Engineer: The target is a DUF6966 domain-containing protein, and the site is a group of helices with an adjoining glycine-rich loop. The binder is a nanobody, and numbering runs sequentially along each chain, with no antibody scheme.

Target: MYIEKLEELIALLRKAEADNWAEWFNLAKQYYIDGKYEKSYRKVLGAYGGMGNFNDVYWRLPEHDEKRHDFLKSEVWKIAKKALESY

Starting binder: QVQLQESGGGLVQPGGSLRLSCAASGFISDDDILSWVRQAPGEGREWVSSIDVDGRLKFYAKSVKGRFTIARDNVKNTLYLLMDSLKSDDTAVYYCAKKELTRDGYKFSWGQGTQVTVSS

Computed backbone of the complex, before any changes:
């Protein structure tokens, strides 16, 4: 589920001390909870695509957490991208 | 179409301060990201700082964190970069940029740039 994946991604970002990015995704989560679905998906996608994006943040996580982070990063992107196509 | 115009560049001694401004004309969406990017002579573009439209979340490159402050005046549609403790390595053309998500992907709008020179 989108929300569950967001919550797990936020937790990993907090663990990696990437608090500003964790708050970015937390805002996306809150938009979704408030029924602002399109705004939530657009906020998520704003973290990707270059120019100091979420992918440019350097952090260290244990190997298991790195793989889980990579998976969640990809999954959250795919869900938001696909959902916006229906709008 | 958004137009971006930087100002406030100039010649300053090491340790000095400058404030750059970027005036935006046209619409800026809630989910756009506003950034400063610089290019030193003979080098590629280097991202400096970004801010979300609400001004709540600010991001900085490691090389400028603690010395530069990004801010936005939503009413005036103006983006700022306050530069303190300037070093010769900060010499560059500074560009204001907007990243937006369109149906066709990410689209970037760029200003013309303003020159910052840090020299004794």
């Amino acid at each position: 589920m989108y929300i569950e994946k967001l919550e797990e991604l936020i937790a990993l970002l907090r663990k990696a001390e990437a608090d500003n990015w964790a708050e970015w995704f937390n805002l996306a989560k809150q938009y979704y909870i408030d029924g602002k679905y399109e705004k939530s998906y657009r906020k998520v996608l704003g973290a990707y695509g270059g120019m100091g994006n979420f992918n440019d943040v350097y952090w260290r996580l244990p190997e298991h957490d790195e793989k889980r982070h990579d998976f969640l990063k990809s999954e959250v992107w795919k869900i938001a991208k696909k959902a916006l196509e229906s709008y | 179409q958004v137009q971006l115009q930087e100002s406030g560049g100039g010649l300053v001694q090491p340790g000095g301060s400058l404030r750059l401004s970027c005036a935006a004309s046209g619409f800026i969406s809630d989910d756009d990201i506003l950034s400063w990017v610089r290019q030193a002579p003979g080098e590629g573009r280097e991202w400096v700082s970004s801010i979300d439209v609400d001004g709540r979340l600010k991001f900085y490159a490691k090389s400028v964190k603690g010395r530069f402050t990004i801010a936005r005046d939503n009413v005036k549609n103006t983006l700022y970069l306050l530069m303190d403790s300037l070093k010769s390595d900060d010499t560059a053309v500074y560009y204001c940029a907007k990243k937006e998500l369109t149906r066709d992907g990410y689209k970037f709008s760029w200003g013309q740039g303003t020159q910052v020179t840090v020299s004794s």

How do they meet?

Analyst: Every structure here is computed, and every effect reflects a model's assessment of the interface, not a measurement. The binder's CDR1 lies by target K39 and R42, and CDR2 covers the helix bearing target N20, W21 and W24. CDR3 follows the target from R42 into the loop, where target M51 also rests against binder framework residues V37, W47 and W110.

Engineer: What does D30Q+L101K do? In CDR1, D30 forms a salt bridge with target K39. In CDR3, L101 lies against target R42 and L45, its backbone hydrogen-bonding to R42.

Analyst: The variant is predicted to bind far more weakly, with no reliable placement on the target. Removing an acid and adding a lysine may suit this positively charged patch poorly. The starting binder remains the parent sequence, the one that new edits build on.

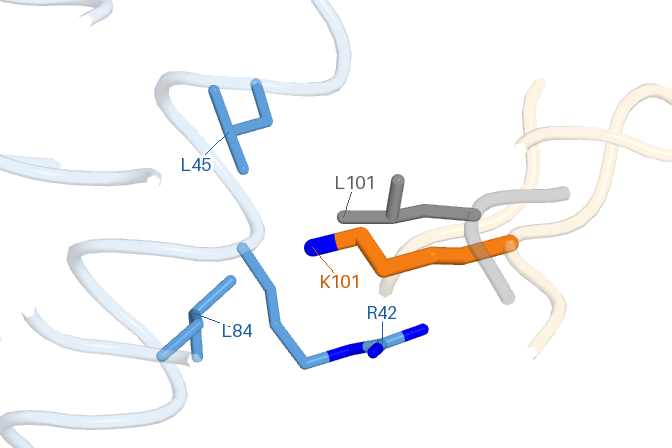
L101K, overlaid on the parent sequence's pose near target R42, L45 and L84, with the old side chain gray, the new one orange and target residues blue. These views use one predicted model apiece and draw its polar contacts as dashes; only those that persist from model to model count as bonds in the text.

Engineer: And F59P+L101I+F108E? Besides L101, this changes F59 in CDR2, which touches target N20, W21 and W24, and F108 in CDR3, which touches target M51.

Analyst: It is expected to hurt, and is set aside. The binding arrangement becomes uncertain, though losing aromatic rings beside tryptophan and methionine is a plausible cost.

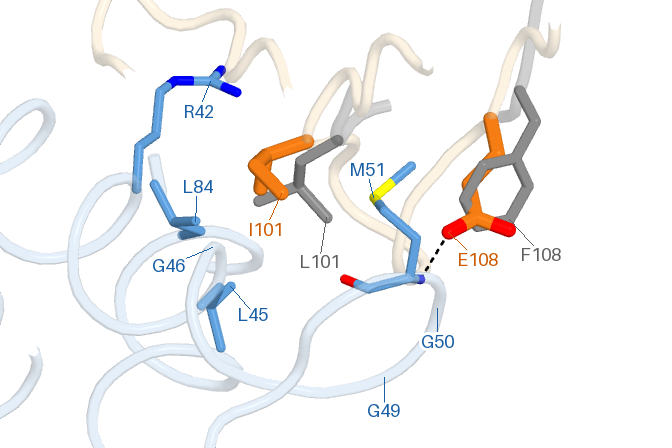
L101I+F108E near target R42, L45, G50 and M51.

Engineer: What about I33L+Y106H+K107L? I33 in CDR1 contacts target W24 and G46. In CDR3, Y106 lies along target L45, Y48 and G49 and hydrogen-bonds to the L45 backbone, while K107 has no lasting contact.

Analyst: The set is predicted to be harmless but no gain, so the parent sequence stays. L33 keeps target W24, L107 remains free, and H106 hydrogen-bonds to the target backbone at L45 and Y48. Binder K99 loses its bond to target G50. Histidine, another polar ring, may stand in for tyrosine.

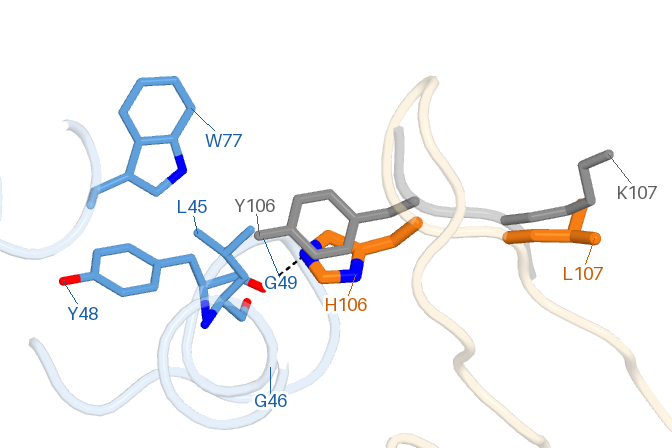
Y106H+K107L with target L45, Y48 and G49.

Engineer: How does D31E+K107S+F108Y fare? D31 in CDR1 pairs with target R42, K107 is unengaged, and F108 leans on target M51.

Analyst: The modelled interface improves, and this becomes the parent sequence. E31 keeps the salt bridge, S107 stays free, and Y108 contacts target G50 and M51 while hydrogen-bonding to the M51 backbone. Binder K99, R103 and Y106 gain bonds to target G49, K81 and G50, respectively, though binder S35 and A97 lose target M51. The added hydroxyl may help secure the loop, but its effect isn't isolated.

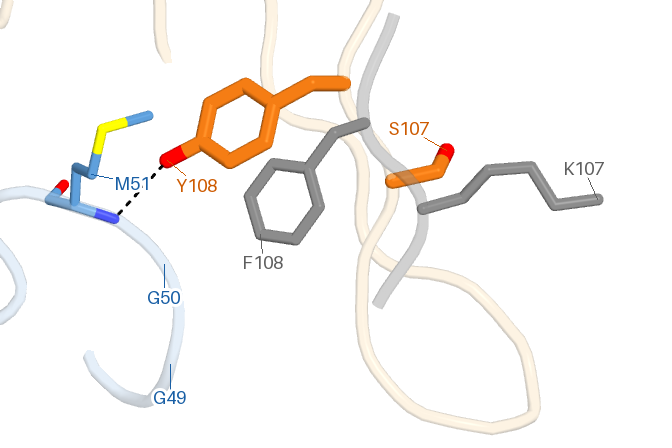
K107S+F108Y with target G49, G50 and M51.

Engineer: What happens with K99Q+L101E? K99 in CDR3 hydrogen-bonds to the target backbone at G46 and G49, and L101 still rests on target R42 and L45.

Analyst: This is computed to be strongly unfavorable and is dropped. No dependable complex emerges. Glutamine may be a poor substitute for lysine's charged tip among backbone carbonyls, and glutamate a poor partner for target L45.

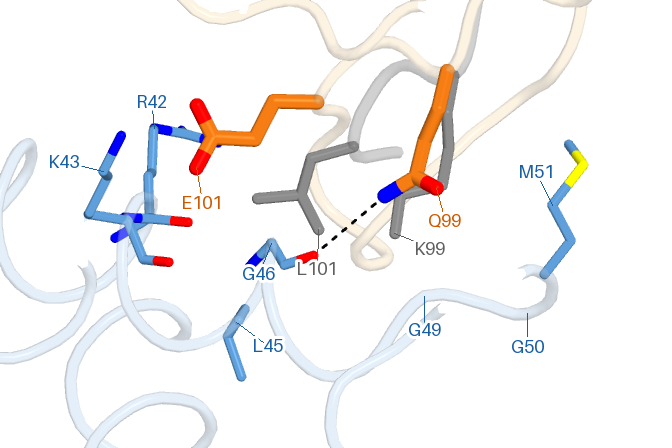
K99Q+L101E near target R42, L45, G46 and G49.

Engineer: And D52N+Y108I? Binder D52, in CDR2, forms a salt bridge with target K43, and Y108 holds target G50 and M51.

Analyst: Predicted binding is much weaker, so neither edit stays. The binder's position is unresolved, but the pair removes a charge and a hydrogen-bonding ring, and either loss could matter.

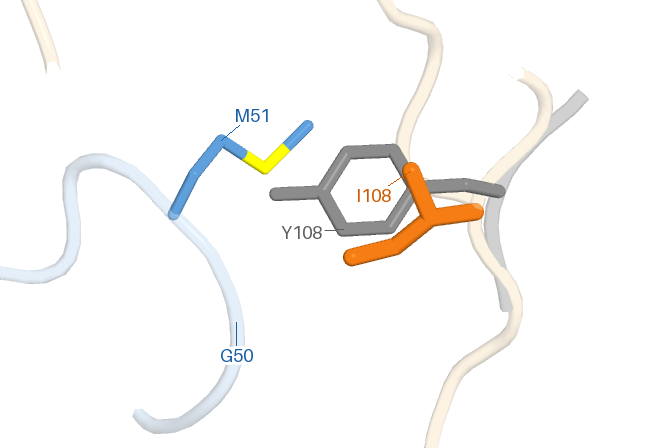
Y108I beside target G50 and M51.

Engineer: What of L57S+F59V in CDR2? L57 touches target E23 and W24, and F59 spans target N20, W21 and W24.

Analyst: The modelled interface deteriorates, and the parent sequence stands. S57 keeps target W24 and hydrogen-bonds to target K43, but V59 no longer reaches W24, and binder D30 loses its bridge to target K39. Smaller side chains probably cover this helix less well.

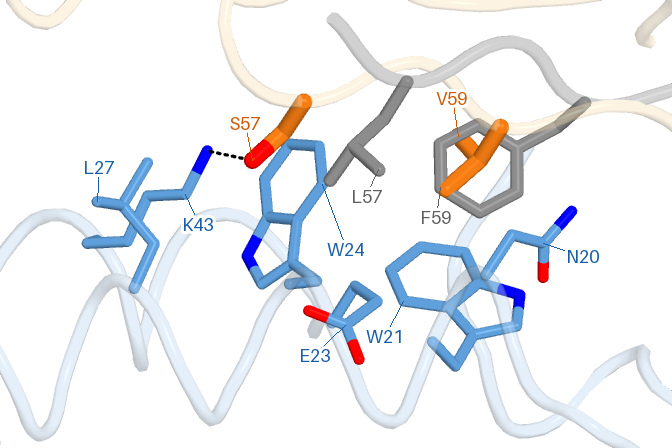
L57S+F59V with target N20, W21, E23, W24 and K43.

Engineer: How about E31A+R56I+F59D? Binder E31 pairs with target R42, R56 in CDR2 grazes target L27, and F59 sits on target N20, W21 and W24.

Analyst: These edits are expected to hurt greatly and are discarded. The model finds no convincing arrangement. Likely costs are the missing salt bridge and a carboxylate facing the target's tryptophans.

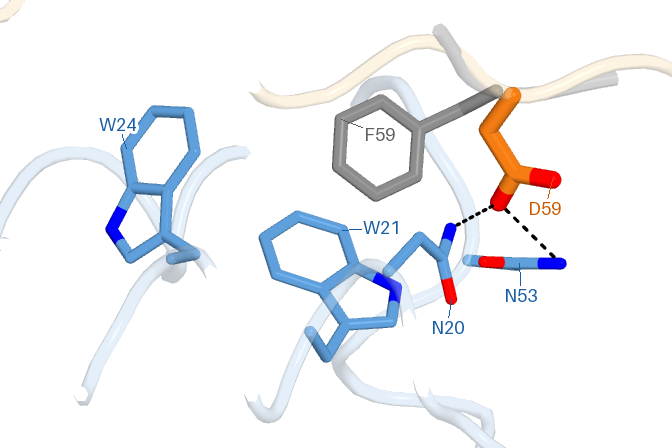
F59D near target N20, W21 and W24.

Engineer: What does Y106W+Y108E do? Y106 now lies on target G49 and G50, bonding to the G50 backbone, while Y108 bonds to the backbone of target M51.

Analyst: The pair is predicted to be harmful and isn't kept. W106 contacts target L45, G46 and G49, and E108 touches target M51. Neither hydrogen-bonds to the loop, which suggests that contact alone is not enough there.

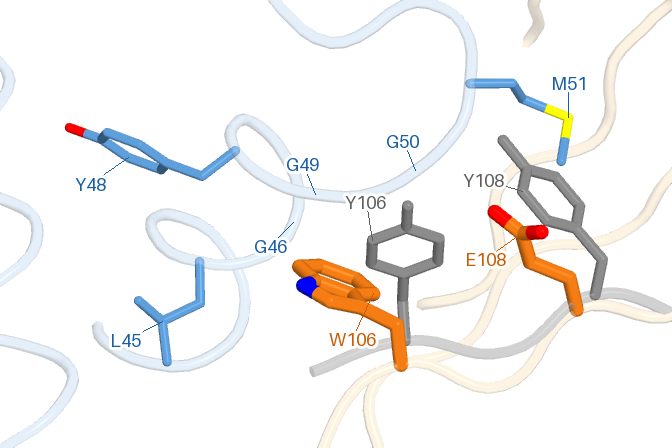
Y106W+Y108E along target L45, G46, G49, G50 and M51.

Engineer: And S29R+I33L in CDR1? S29 has no regular partner, and I33 touches target W24.

Analyst: This variant is predicted to bind more tightly and becomes the parent sequence. L33 keeps target W24, while R29 sits near target R42, a meeting of like charges that doesn't explain a gain. Binder D30 gives up its bridge to target K39 and engages target Y31 and K43. That rearrangement may outweigh binder D52 losing target K43 and binder F59 losing target W24.

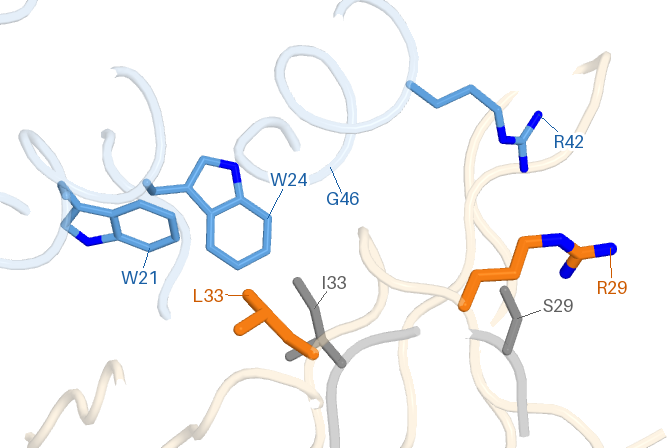
S29R+I33L with target W21, W24, R42 and G46.

Engineer: What about D30Y+L33Y? D30 now touches target Y31 and K39, hydrogen-bonds to that tyrosine and forms a salt bridge with target K43. L33 rests on target W24.

Analyst: The change is computed to be unfavorable, leaving the parent sequence as it is. Y30 contacts the same target residues and bonds to the K39 backbone, and Y33 still meets W24. The cost may lie in lost salt bridges, both at position 30 and between binder R56 and target E23.

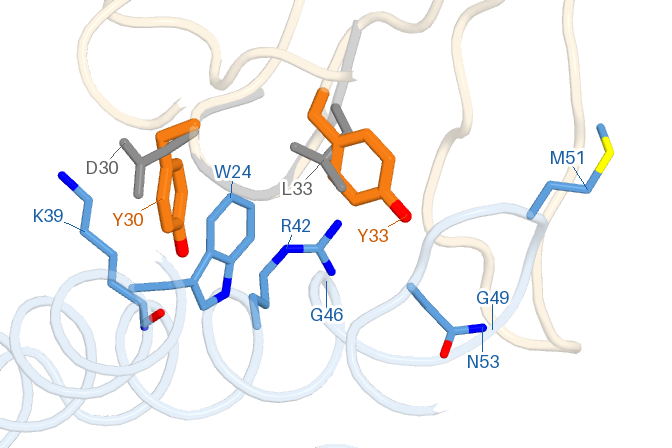
D30Y+L33Y near target W24, K39 and R42.

Engineer: How does I28L+R56T fare? I28 in CDR1 makes no consistent contact, and R56 has that salt bridge to target E23.

Analyst: It is expected to help, and both edits join the parent sequence. Neither new residue steadily touches the target, so direct contacts don't explain it. Binder R29 settles against target R42, binder R103 bonds to target K81, and binder Y106 shifts its bonding from target L45 and Y48 to G50. The benefit may be indirect.

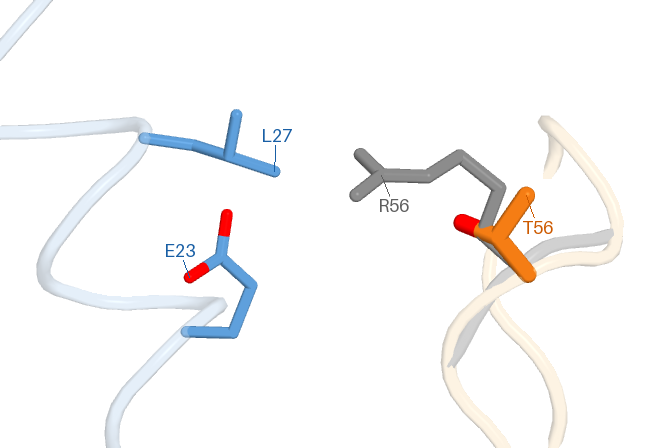
R56T with target E23 and L27.

Engineer: What happens with L33I+K99H+Y106L? L33 touches target W24, K99 bonds to the target backbone at G46, Y48 and G49, and Y106 covers target G49 and G50.

Analyst: The modelled interface deteriorates sharply, and the edits are dropped. There is no trustworthy pose to inspect. Isoleucine occupies position 33 in earlier parent sequences, so suspicion falls more on histidine's shorter reach and the leucine side chain's inability to hydrogen-bond.

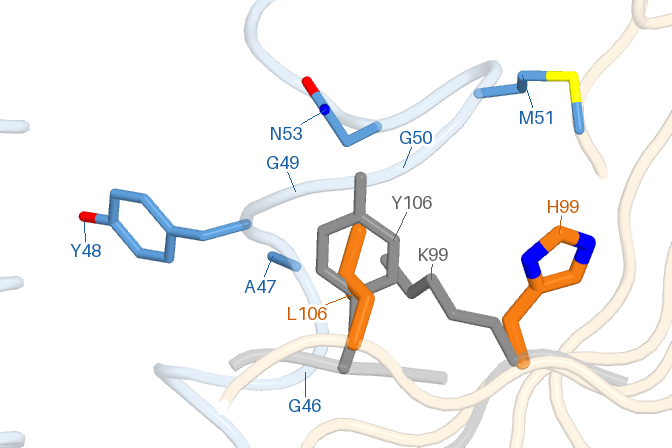
K99H+Y106L, overlaid on the parent sequence's pose near target G46, Y48, G49 and G50.

Engineer: And R29Q+Y106S? R29 lies against target R42, and Y106 rests on target G49 and G50.

Analyst: Binding is predicted to be weaker, so the parent sequence holds. Q29 has no stable contact. S106 bonds to the backbone of target Y48 but leaves the glycines uncovered. Glycine exposes flat backbone, which a ring may fit better than serine does.

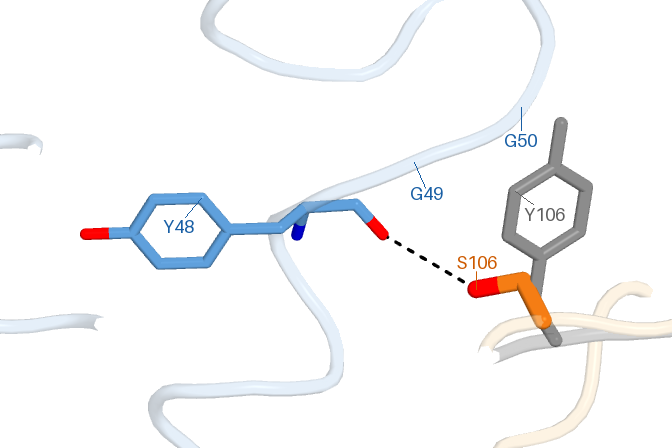
Y106S beside target Y48, G49 and G50.

Engineer: What of K58T+F59I in CDR2? The K58 backbone hydrogen-bonds to target N20, and F59 touches target N20 and W21.

Analyst: This is predicted to be very harmful and isn't carried forward. T58 preserves the backbone bond, but I59 contacts only target W21, and target K43 switches its salt bridge from binder D30 to binder D52. A branched side chain may replace the flat ring poorly, though the contacts hardly explain so large an effect.

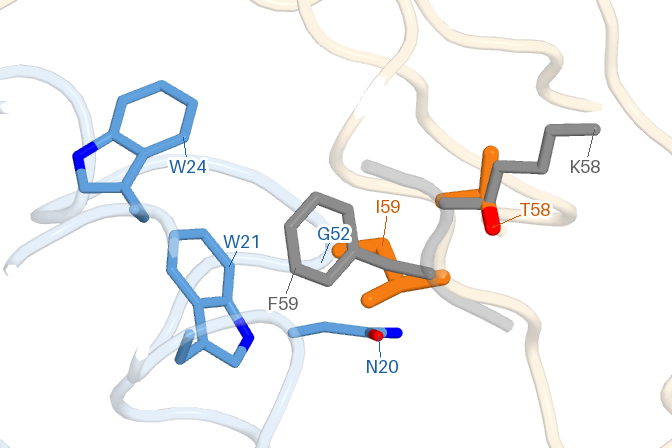
K58T+F59I near target N20, W21 and W24.

Engineer: How about R29W+Y108F? R29 touches target R42, and Y108 contacts target G50 and M51, bonding to the M51 backbone.

Analyst: The pair is computed to be highly unfavorable and is set aside. W29 still meets target R42, but F108 retains only target G50, and binder D30 loses its hydrogen bonds to target Y31 and K43. That fits a useful hydroxyl at 108, although a disturbed CDR1 could matter as much.

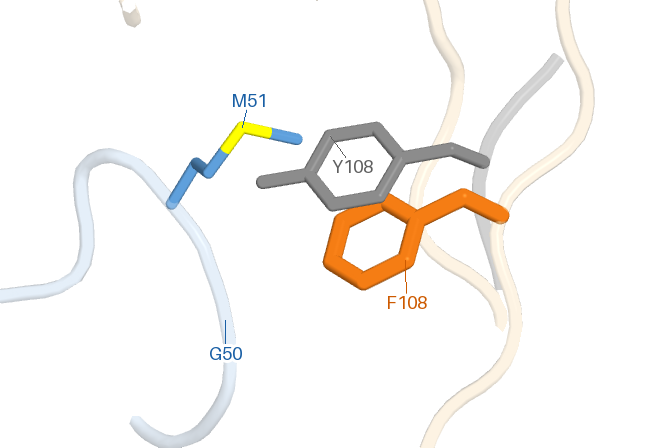
Y108F with target G50 and M51.

Engineer: What does D32S+G105S do? D32 in CDR1 only brushes target W24, and G105 in CDR3 scarcely reaches target K81.

Analyst: It is expected to hurt, so the parent sequence is unchanged. S32 stays marginal and S105 has no steady partner, while binder D30 and E31 lose close contact with target Y31 and K43, respectively. The edited residues' own contacts explain little, and the originals may support the binder's loop shapes.

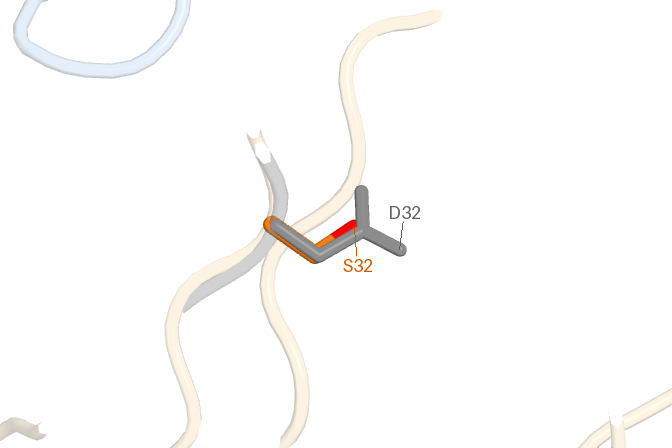
D32S, with no target residue near enough to be drawn.

Engineer: And K58Q+L101Y? K58 bonds through its backbone to target N20, and L101 lies on target R42 and L45.

Analyst: The variant is predicted to bind more weakly and is dropped. Q58 keeps the bond, and Y101 extends its contacts to target L84, but binder R29 comes away from target R42. The larger ring may crowd that patch, though K58Q could also contribute.

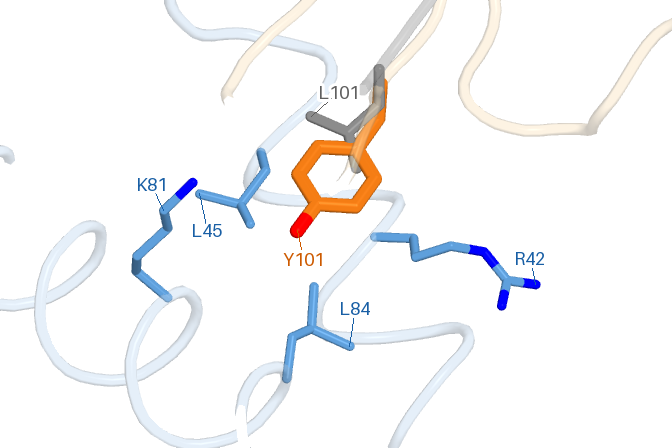
L101Y among target R42, L45, K81 and L84.

Engineer: What about D30L+Y108D? D30 engages target Y31, K39 and K43, and Y108 holds target G50 and M51.

Analyst: The modelled interface deteriorates severely, and neither edit is kept. L30 retains only its backbone bond to target K43, and D108 merely skims target G50. Binder Y106 also loses that glycine. Both the CDR1 and CDR3 footholds appear to loosen.

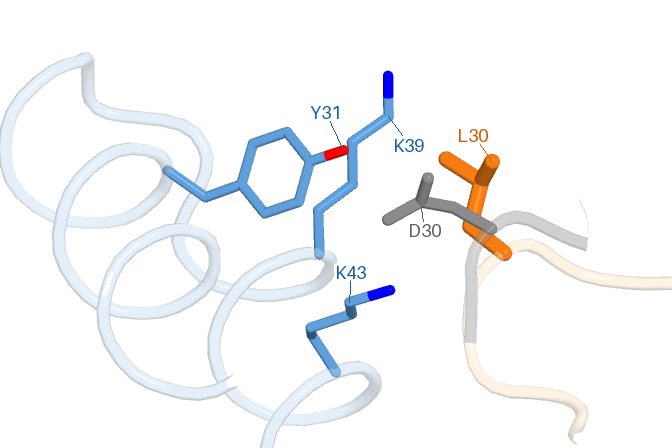
D30L near target Y31, K39 and K43.

Engineer: Which sequence comes out best overall?

Analyst: The one carrying I28L+S29R+D31E+I33L+R56T+K107S+F108Y. It is computed to be far more favorable than the start, with a confidently modelled interface, though whether it really binds is unknown.

Final binder: QVQLQESGGGLVQPGGSLRLSCAASGFLRDEDLLSWVRQAPGEGREWVSSIDVDGTLKFYAKSVKGRFTIARDNVKNTLYLLMDSLKSDDTAVYYCAKKELTRDGYSYSWGQGTQVTVSS

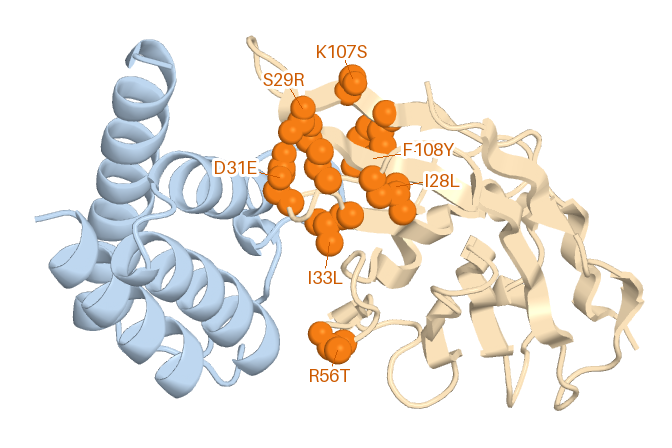
The final complex, with the target pale blue, the binder pale orange and side chains that differ from the start as orange spheres.

Engineer: So what does this target want from a binder?

Analyst: Every variant combines edits, so preferences at single positions are inferences. Along the target backbone from G46 to M51, the predictions favor lysine at binder 99 and rings that can hydrogen-bond at 106 and 108. Tyrosine suits both, and histidine appears tolerated at 106. Binder V37, W47 and W110 supply a hydrophobic seat for target M51.

On the helices, they favor acids at binder 30 and 31 facing target K43 and R42, leucine at 101 against target L45, and phenylalanine at 59 against target N20 and W21. Aliphatic side chains at binder 33 and 57 cover target W24. Binder L28, R29, T56 and S107 belong to favorable combinations, but their individual value is unclear.

The predictions argue against variants that remove the CDR1 acids, replace K99, put a charge at 101 or an acid at 108, or give up the rings at 59, 106 or 108.